Q: The target is the type 4 pilus major pilin from Enterobacterales.

Target sequence: MVSSNTWGGSVTVQPETSAGNNKTGFSVSYTGVPQEACVTLATKLSQTSVIAETTINTTTTIGPVSAALTGAQCVADTGSAGNNTLKFKSLT

Starting nanobody, numbered sequentially: EVKLVESGGGLVQPGGSLRLSCAASGSISGFVIVGWYRQTPGKQRDLVADILYEEFIDYGDSVKGRFTISRDNTKNTVYLQMNSLKPEDTAVYYCYGFTFLRGEYWGQGTQVTVSS

Backbone model:
């Protein structure tokens, strides 16, 4: 499923499975994410087992994402436009 | 589209209390994060309090022990009870929400001024 997000980018929701476990779940991807939102959401949403993996642009982290890591991986805006892709993967 | 509207701001003396309300124009049951941020002129917005996954509450260091966040899904409202207010709590307070399907939502802000 693809729809618009509140930053002017897209939201993509996809079904997911884990290798070897056949667990089912979903992923949600956002484009156009501002740097501050990227840092905040990745650190906060990744802190629970609900989110198994967090991908910031091209880098995937299993489990919690630290503030230091988000500072390195989330890139600066162009004017008011966000330049990050943020994906969260949940396995149930 | 859900809109967030703050109320309850105003002028209060140091040591006083104030309760902020954030009314949503629709259901907040899908909000993964609800919370409050504040901003003083020339500074970034700072976290005051939020509720993550309806379960995990976080407070900014300077307000911990004095402020309490709560949410009422039946009234689609988020509250911030502010006790023992200090002049440094003076700011514009913004209601905040996040949904997986849309992203971030911000209210228009309500001014809180703590002054004798």
């Amino acid at each position: 499923m693809v729809s618009s997000n509140t930053w002017g980018g897209s939201v993509t929701v996809q079904p997911e499975t884990s290798a070897g476990n056949n667990k089912t779940g979903f992923s949600v991807s956002y484009t156009g994410v501002p740097q501050e939102a990227c840092v905040t959401l990745a650190t906060k949403l990744s802190q629970t087992s609900v989110i198994a993996e967090t991908t910031i642009n091209t880098t995937t982290t299993i489990g919690p994402v630290s503030a230091a890591l988000t500072g390195a991986q989330c890139v600066a805006d162009t004017g008011s436009a966000g330049n990050n892709t943020l994906k969260f993967k949940s396995l149930t | 589209e859900v809109k967030l509207v703050e109320s309850g701001g105003g002028l209060v003396q140091p040591g006083g209390s104030l309760r902020l309300s954030c009314a949503a124009s629709g259901s907040i049951s899908g909000f993964v994060i609800v919370g409050w941020y504040r901003q003083t002129p020339g500074k970034q917005r700072d976290l005051v309090a939020d509720i993550l996954y309806e379960e995990f509450i976080d407070y900014g260091d300077s307000v911990k022990g004095r402020f309490t966040i709560s949410r009422d899904n039946t009234k689609n409202t988020v509250y911030l009870q502010m006790n023992s207010l200090k002049p440094e709590d003076t700011a514009v307070y913004y209601c905040y929400g996040f949904t997986f399907l849309r992203g971030e939502y911000w209210g228009q802000g309500t001014q809180v001024t703590v002054s004798s």

All structures and binding effects here come from computation, not measurement.

Binder D50, in CDR2, forms a salt bridge with target K44. Which direction does predicted binding move with D50N?

A: Sharply downward, leaving no reliable pose. Asparagine has similar size but no charge, so the attraction to the lysine probably matters.

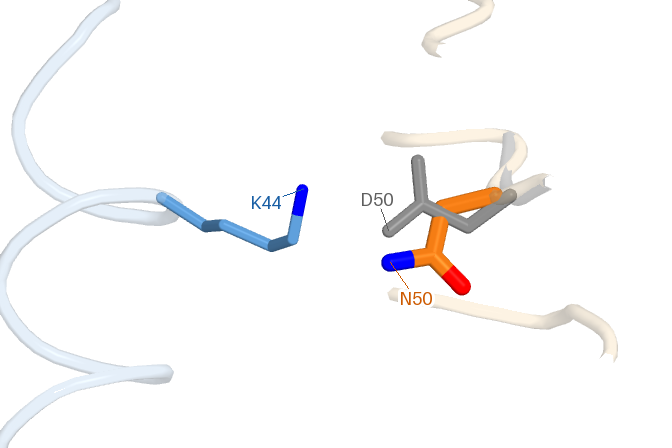
D50N on the earlier pose beside target K44, with old side chains gray, new ones orange and target residues blue. The close-ups each come from a single predicted structure, whose polar contacts are dashed; some don't hold up in repeat predictions, and the text doesn't count them.

Q: Binder F98, in CDR3, rests against the target's helical L41 and L45. Is the binder predicted to bind better with F98I?

A: No, much worse, with no dependable placement. The smaller, branched isoleucine probably cannot cover the leucines as a flat ring does.

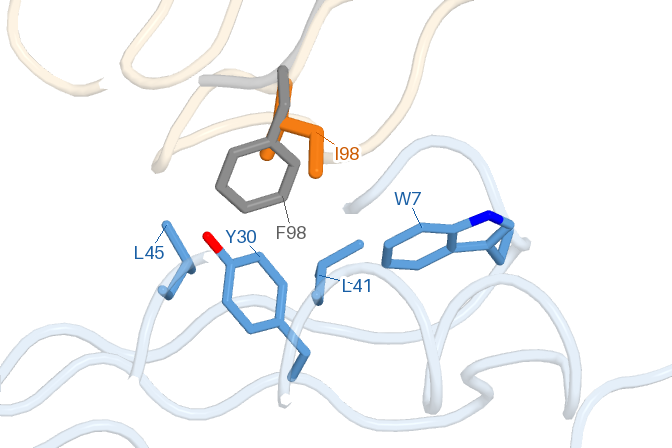
F98I with target W7, Y30, L41 and L45.

Q: Binder D50 pairs with target K44, T99 grazes target Y30, and CDR3's R102 hydrogen-bonds to target S4 and T6. Is modelled complex formation favoured or disfavoured by D50G/T99V/R102E?

A: Strongly disfavoured, and the pose is uncertain. Losing D50's charge could suffice, though the mutations aren't separated.

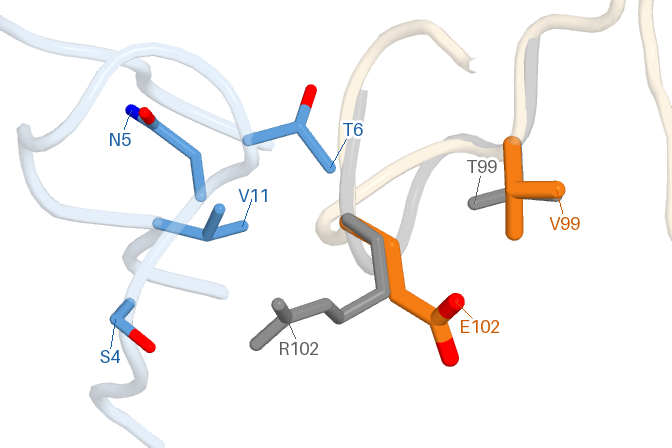
R102E and T99V on the earlier pose near target S4, T6 and V11.

Q: Binder I33, in CDR1, and F100, in CDR3, both contact target L45, while L101 brushes target M1, V11, V13 and their neighbours. Hypothetically, would I33T/F100V/L101N make predicted binding worse or better?

A: Far worse, with no convincing complex. Each mutation removes hydrophobic surface, a plausible shared cause.

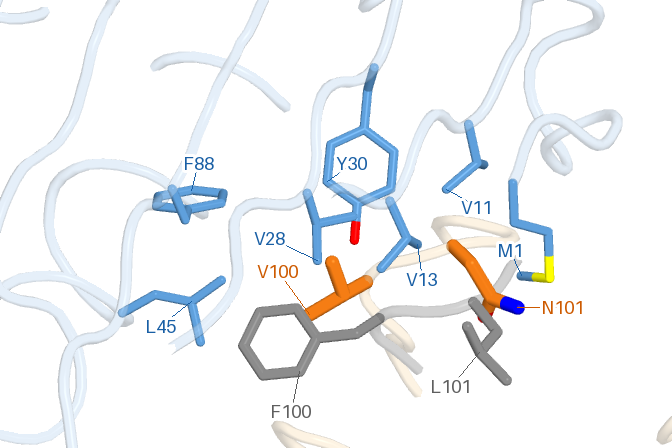
F100V and L101N on the earlier pose near target V11, Y30, L45 and F88.

Q: Binder G103, in CDR3, lightly touches the target's loop residues T6 and W7. In the predictions, does G103N help or hurt?

A: It hurts badly, and no clear pose emerges. CDR3 may need glycine's small size or backbone freedom here.

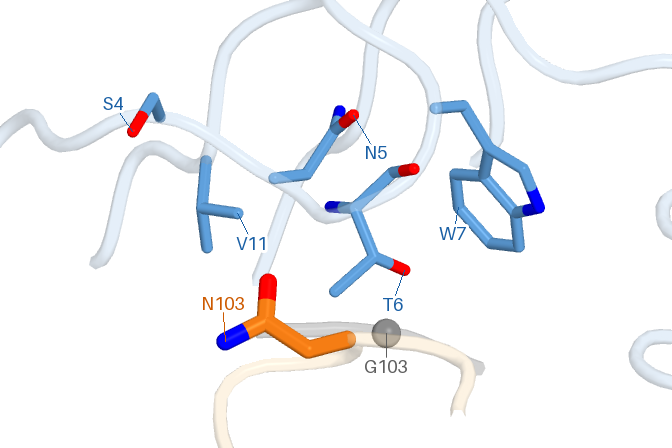
G103N on the earlier pose beside target T6 and W7.

Q: Binder Y53, in CDR2, hydrogen-bonds to the target's L45 backbone and lies against T48 and V50. Binder Y96 grazes target L41, and Y105 rests on target T6. Where does predicted binding move with Y53V/Y96I/Y105T?

A: Steeply downward, without a trustworthy pose. Valine cannot make Y53's side-chain hydrogen bond, but any of the lost rings could contribute.

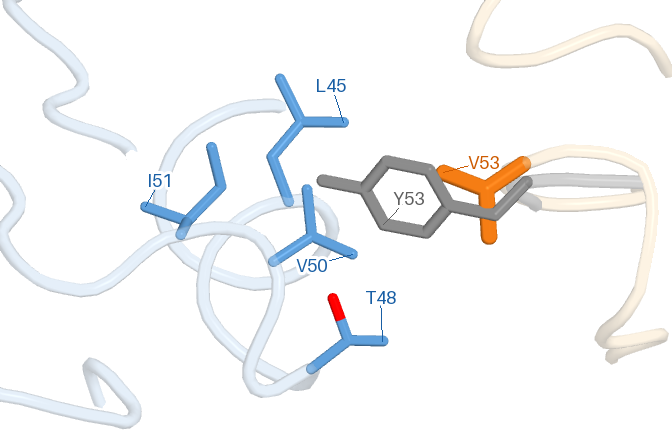
Y53V on the earlier pose near target L45, T48 and V50.

Q: Besides those contacts of binder Y53 and L101, CDR3's E104 hydrogen-bonds to target T6 and W7. Is binding expected to be better with Y53L/L101A/E104Q?

A: No, far worse, and the placement is unresolved. A hydroxyl, hydrophobic bulk and a charge vanish together, so the cause is unclear.

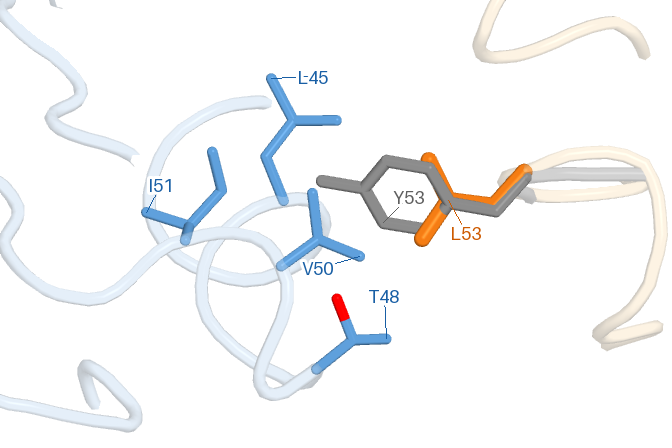
Y53L on the earlier pose near target L45, T48 and V50.

Q: Binder I33 and F100 contact target L45, F100's backbone bonds to target Y30, and CDR2's L52 skims target K44 and L45. Is modelled complex formation favoured or disfavoured by I33L/L52W/F100W?

A: Favoured, so this mutant becomes the best design so far. Binder W52 lies against target K44 and hydrogen-bonds to its backbone. W100 keeps the Y30 bond and L45 contact while reaching target I51 and F88. L33 only brushes target T40, L41 and K44, while binder Y53 gains packing with target L45, and F98 with target W7. The larger rings probably fill the interface better, though no mutation can be credited alone.

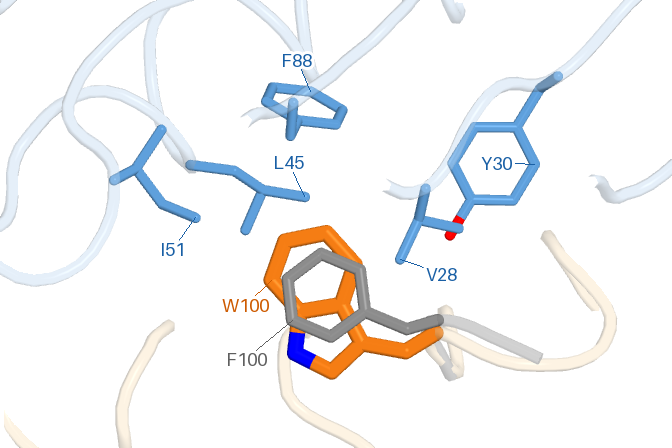
F100W with target Y30, L45, I51 and F88.

Q: In that design, binder F98 nestles among target W7, Y30, L41 and L45, Y53 bonds to target L45, and E104 to target T6 and W7. Would Y53Q/F98W/E104V make predicted binding worse or better?

A: Much worse, with no credible pose. Tryptophan may crowd F98's site and valine cannot accept a side-chain hydrogen bond, but neither effect is isolated.

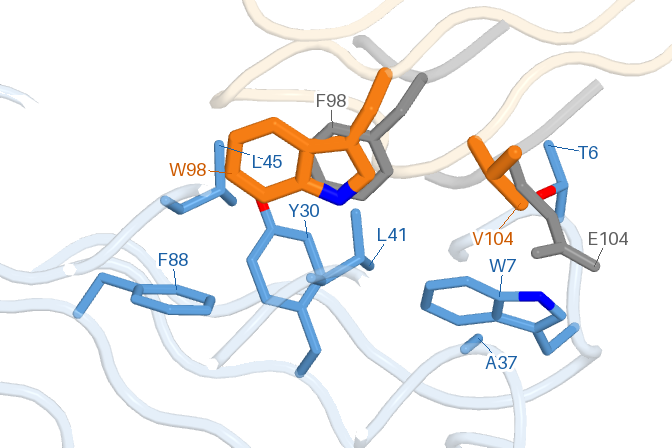
F98W and E104V with target T6, W7, Y30, L41 and L45.

Q: Binder Y96, at the base of CDR3, only grazes target L41. Does Y96F help or hurt predicted binding?

A: It hurts. F96 has no lasting target contact, and binder F98 loses its packing with target W7. The hydroxyl may help position nearby side chains.

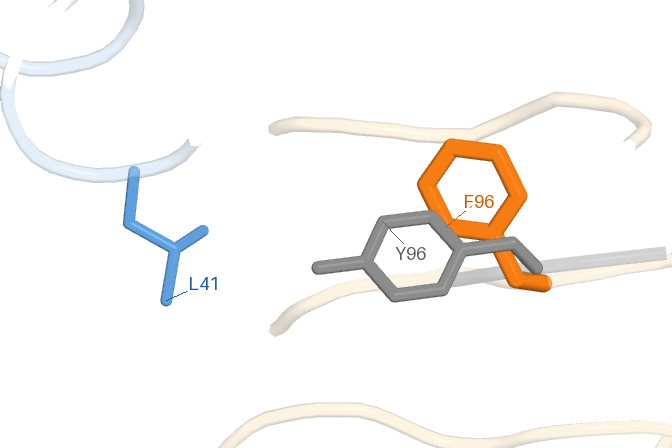
Y96F beside target L41.

Q: Binder D50 pairs with target K44, W100 sits against target L45, I51 and F88, and R102 bonds to target S4 and T6. Which way does computed binding move with D50F/W100Y/R102G?

A: Far downward, and the binder sits differently. F50 brushes target T48, Y100 meets target M1 and V13, and G102 skims target W7 and Y30. Changing several anchors together probably dislodges the original pose.

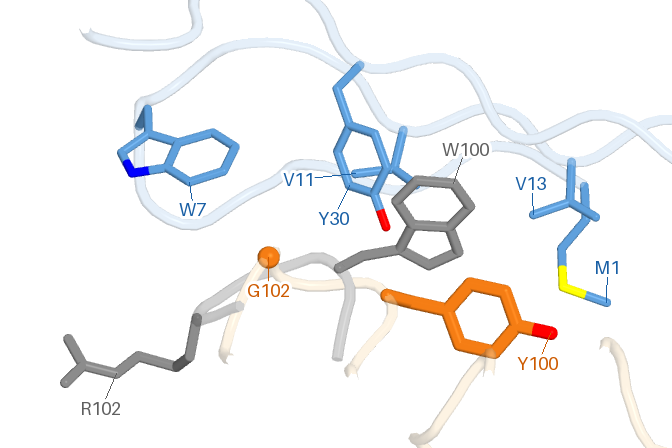
W100Y and R102G near target M1, W7, V13 and Y30, with the old binder laid onto the new pose.

Q: Binder L33 lightly touches target T40, L41 and K44, CDR2's F56 grazes target Q47, and Y96 grazes target L41. Is predicted binding better with L33A/F56L/Y96W?

A: No, much worse. A33 and W96 make no stable contact, and L56 brushes target Q47 and T48. Binder W52 gains packing with target L41 and L45, and Y53 trades target L45 for V50, but both lose their hydrogen bonds to the target's backbone. The mutated residues may have been holding those rings in place.

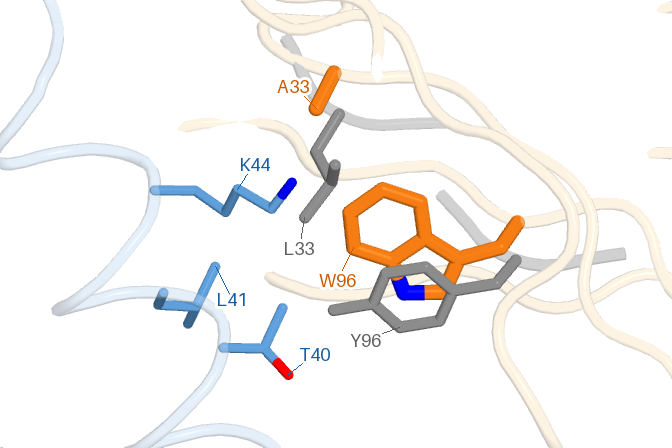
L33A and Y96W near target T40, L41 and K44.

Q: Binder F56 skims target Q47, F98 sits among target W7, Y30, L41 and L45, and L101 brushes target V11 and V13. Is predicted complex formation favoured or disfavoured by F56Q/F98Y/L101Y?

A: Heavily disfavoured, with no settled pose. A hydroxyl may suit F98's hydrophobic site poorly, though the other mutations could be responsible.

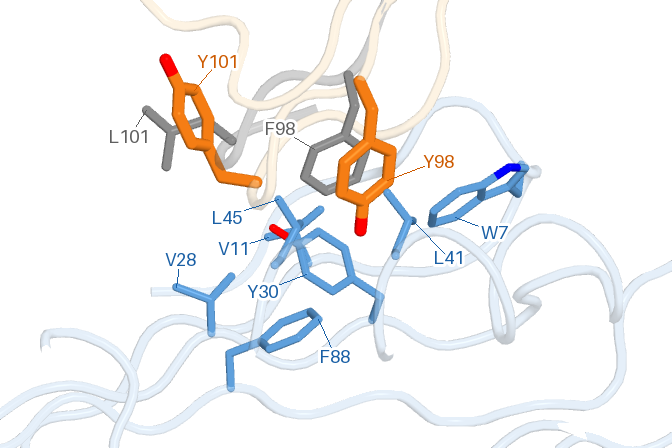
F98Y and L101Y on the earlier pose near target W7, V11, Y30 and L41.

Q: Binder D58, in CDR2, also forms a salt bridge with target K44. Would D58P make modelled binding worse or better?

A: Far worse, and the binder cannot be placed reliably. Proline removes the charge and constrains the backbone, and either could explain it.

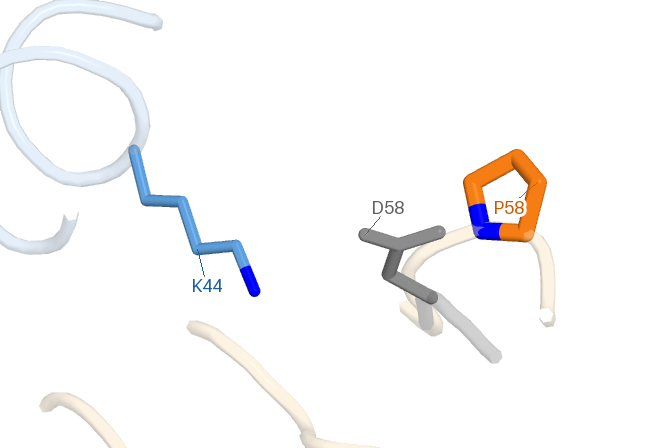
D58P on the earlier pose beside target K44.

Q: Binder L33 makes only light contact with target T40, L41 and K44. In the predictions, does L33Q help or hurt?

A: It hurts greatly, leaving the pose in doubt. A polar amide probably suits this spot near target L41 poorly, or disturbs the binder's own packing.

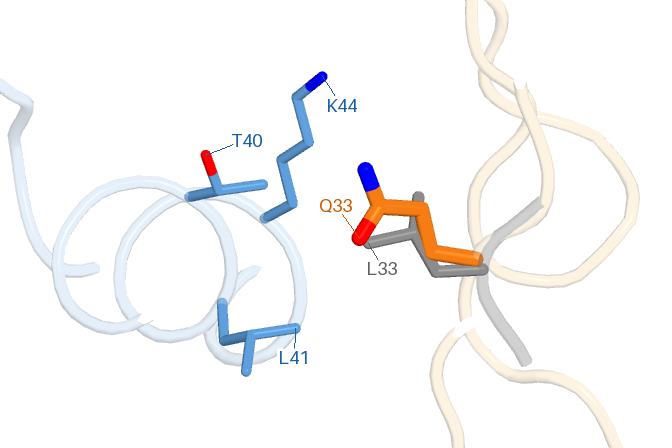
L33Q on the earlier pose near target T40, L41 and K44.

Q: Binder L101 skims the target's strand residues M1, S3, S4, V11 and V13. Which direction does predicted binding move with L101G?

A: Sharply downward, with no dependable complex. Such light contacts hardly explain this, but glycine may loosen CDR3 and uncover a hydrophobic patch.

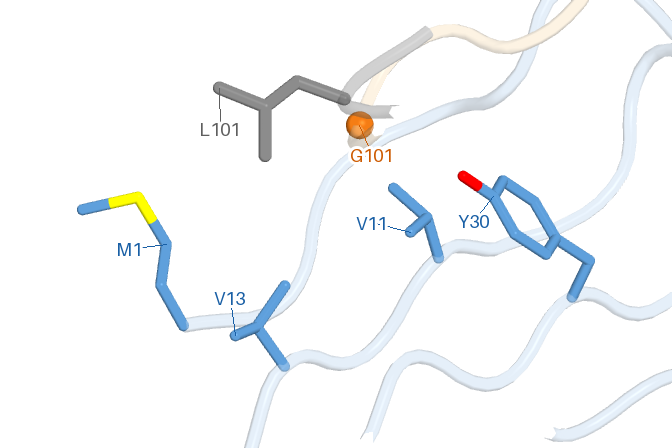
L101G with target M1, V11, V13 and Y30.

Q: Binder E104 bonds to target T6 through its backbone, and both hydrogen-bonds to and leans on target W7. Is binding expected to be better with E104D?

A: Yes, better, and the mutation joins the best design so far. D104 makes the same contacts, so they don't explain the gain. The shorter acid may simply have less flexibility to lose on binding.

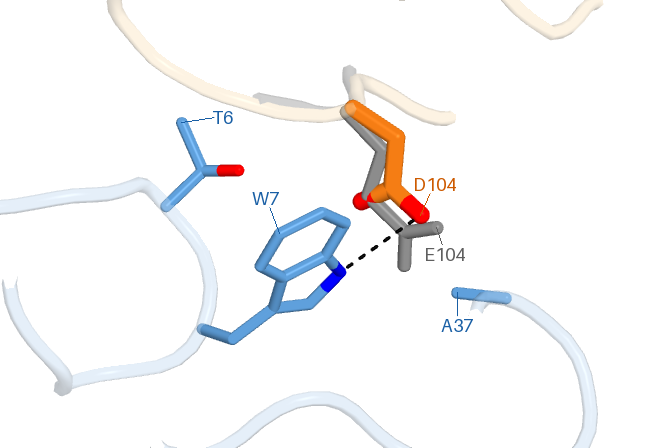
E104D with target T6, W7 and A37.

Q: Binder Y53 bonds to target L45 and rests against T48, R102 bonds to target S4 and T6, and D104 to target T6 and W7. Is modelled complex formation favoured or disfavoured by Y53D/R102V/D104E?

A: Strongly disfavoured. D53 keeps only the T48 contact, V102 only the backbone pairing with T6, and E104 matches D104's contacts. Binder V32 gains contact with target L45, but the binder's framework R45 loses a salt bridge with target E36. The lost polar contacts probably add to the cost of undoing E104D.

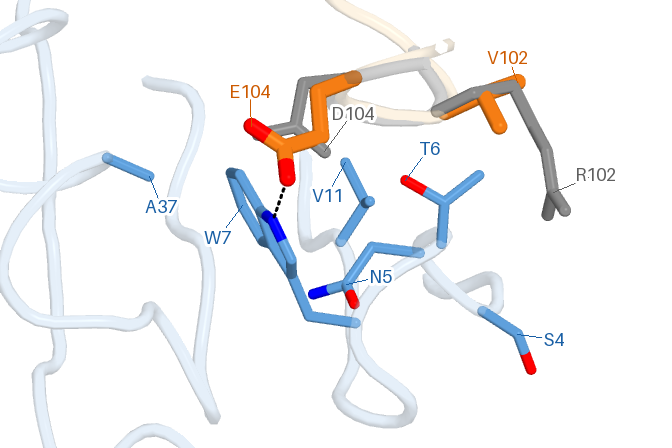
R102V and D104E near target S4, T6 and W7.

Q: Binder F56 grazes target Q47, F98 contacts target W7, Y30, L41 and L45, and G103 skims target T6 and W7. Would F56L/F98Y/G103T make predicted binding worse or better?

A: Much worse, with no believable pose. Losing the glycine could suffice, as with G103N, and F98Y again appears only in combination.

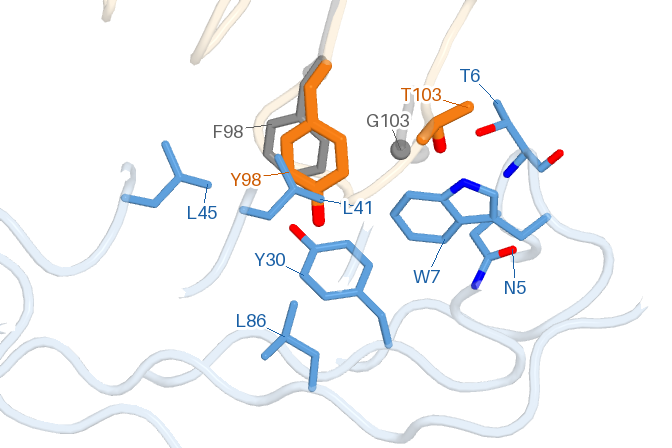
F98Y and G103T on the earlier pose near target T6, W7, Y30 and L41.

Q: Which design is best overall?

A: The one carrying I33L/L52W/F100W/E104D. It is predicted to bind far better than the start, with a moderately confident interface.

Final sequence: EVKLVESGGGLVQPGGSLRLSCAASGSISGFVLVGWYRQTPGKQRDLVADIWYEEFIDYGDSVKGRFTISRDNTKNTVYLQMNSLKPEDTAVYYCYGFTWLRGDYWGQGTQVTVSS

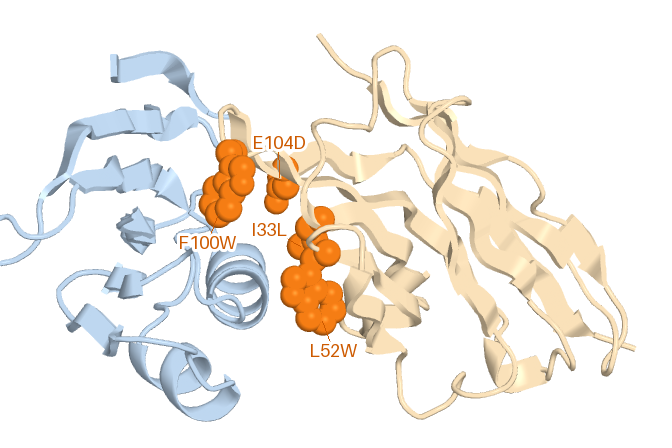
The whole final complex, with the target pale blue, the binder pale orange and the mutated side chains as orange spheres.

Q: What does this target want from a binder?

A: The predictions favour aspartates at binder positions 50 and 58 around target K44, with W52 and Y53 hydrogen-bonding to the target's backbone at K44 and L45. They favour aromatic cover for the hydrophobic patch, with binder F98 against target W7, Y30, L41 and L45, and W100 reaching target I51 and F88, though both binder tryptophans arrived together with L33.

Along the target's S4 to W7 stretch, the best model uses binder R102, G103, D104 and Y105, with aspartate preferred to glutamate at 104. Binder R45 adds a salt bridge to target E36.

The predictions argue against removing the acids around target K44, replacing binder F98 with isoleucine, or giving position 103 a side chain. Lightly touching binder residues matter too, so they also disfavour making L33 polar, stripping L101 to glycine, or removing Y96's hydroxyl.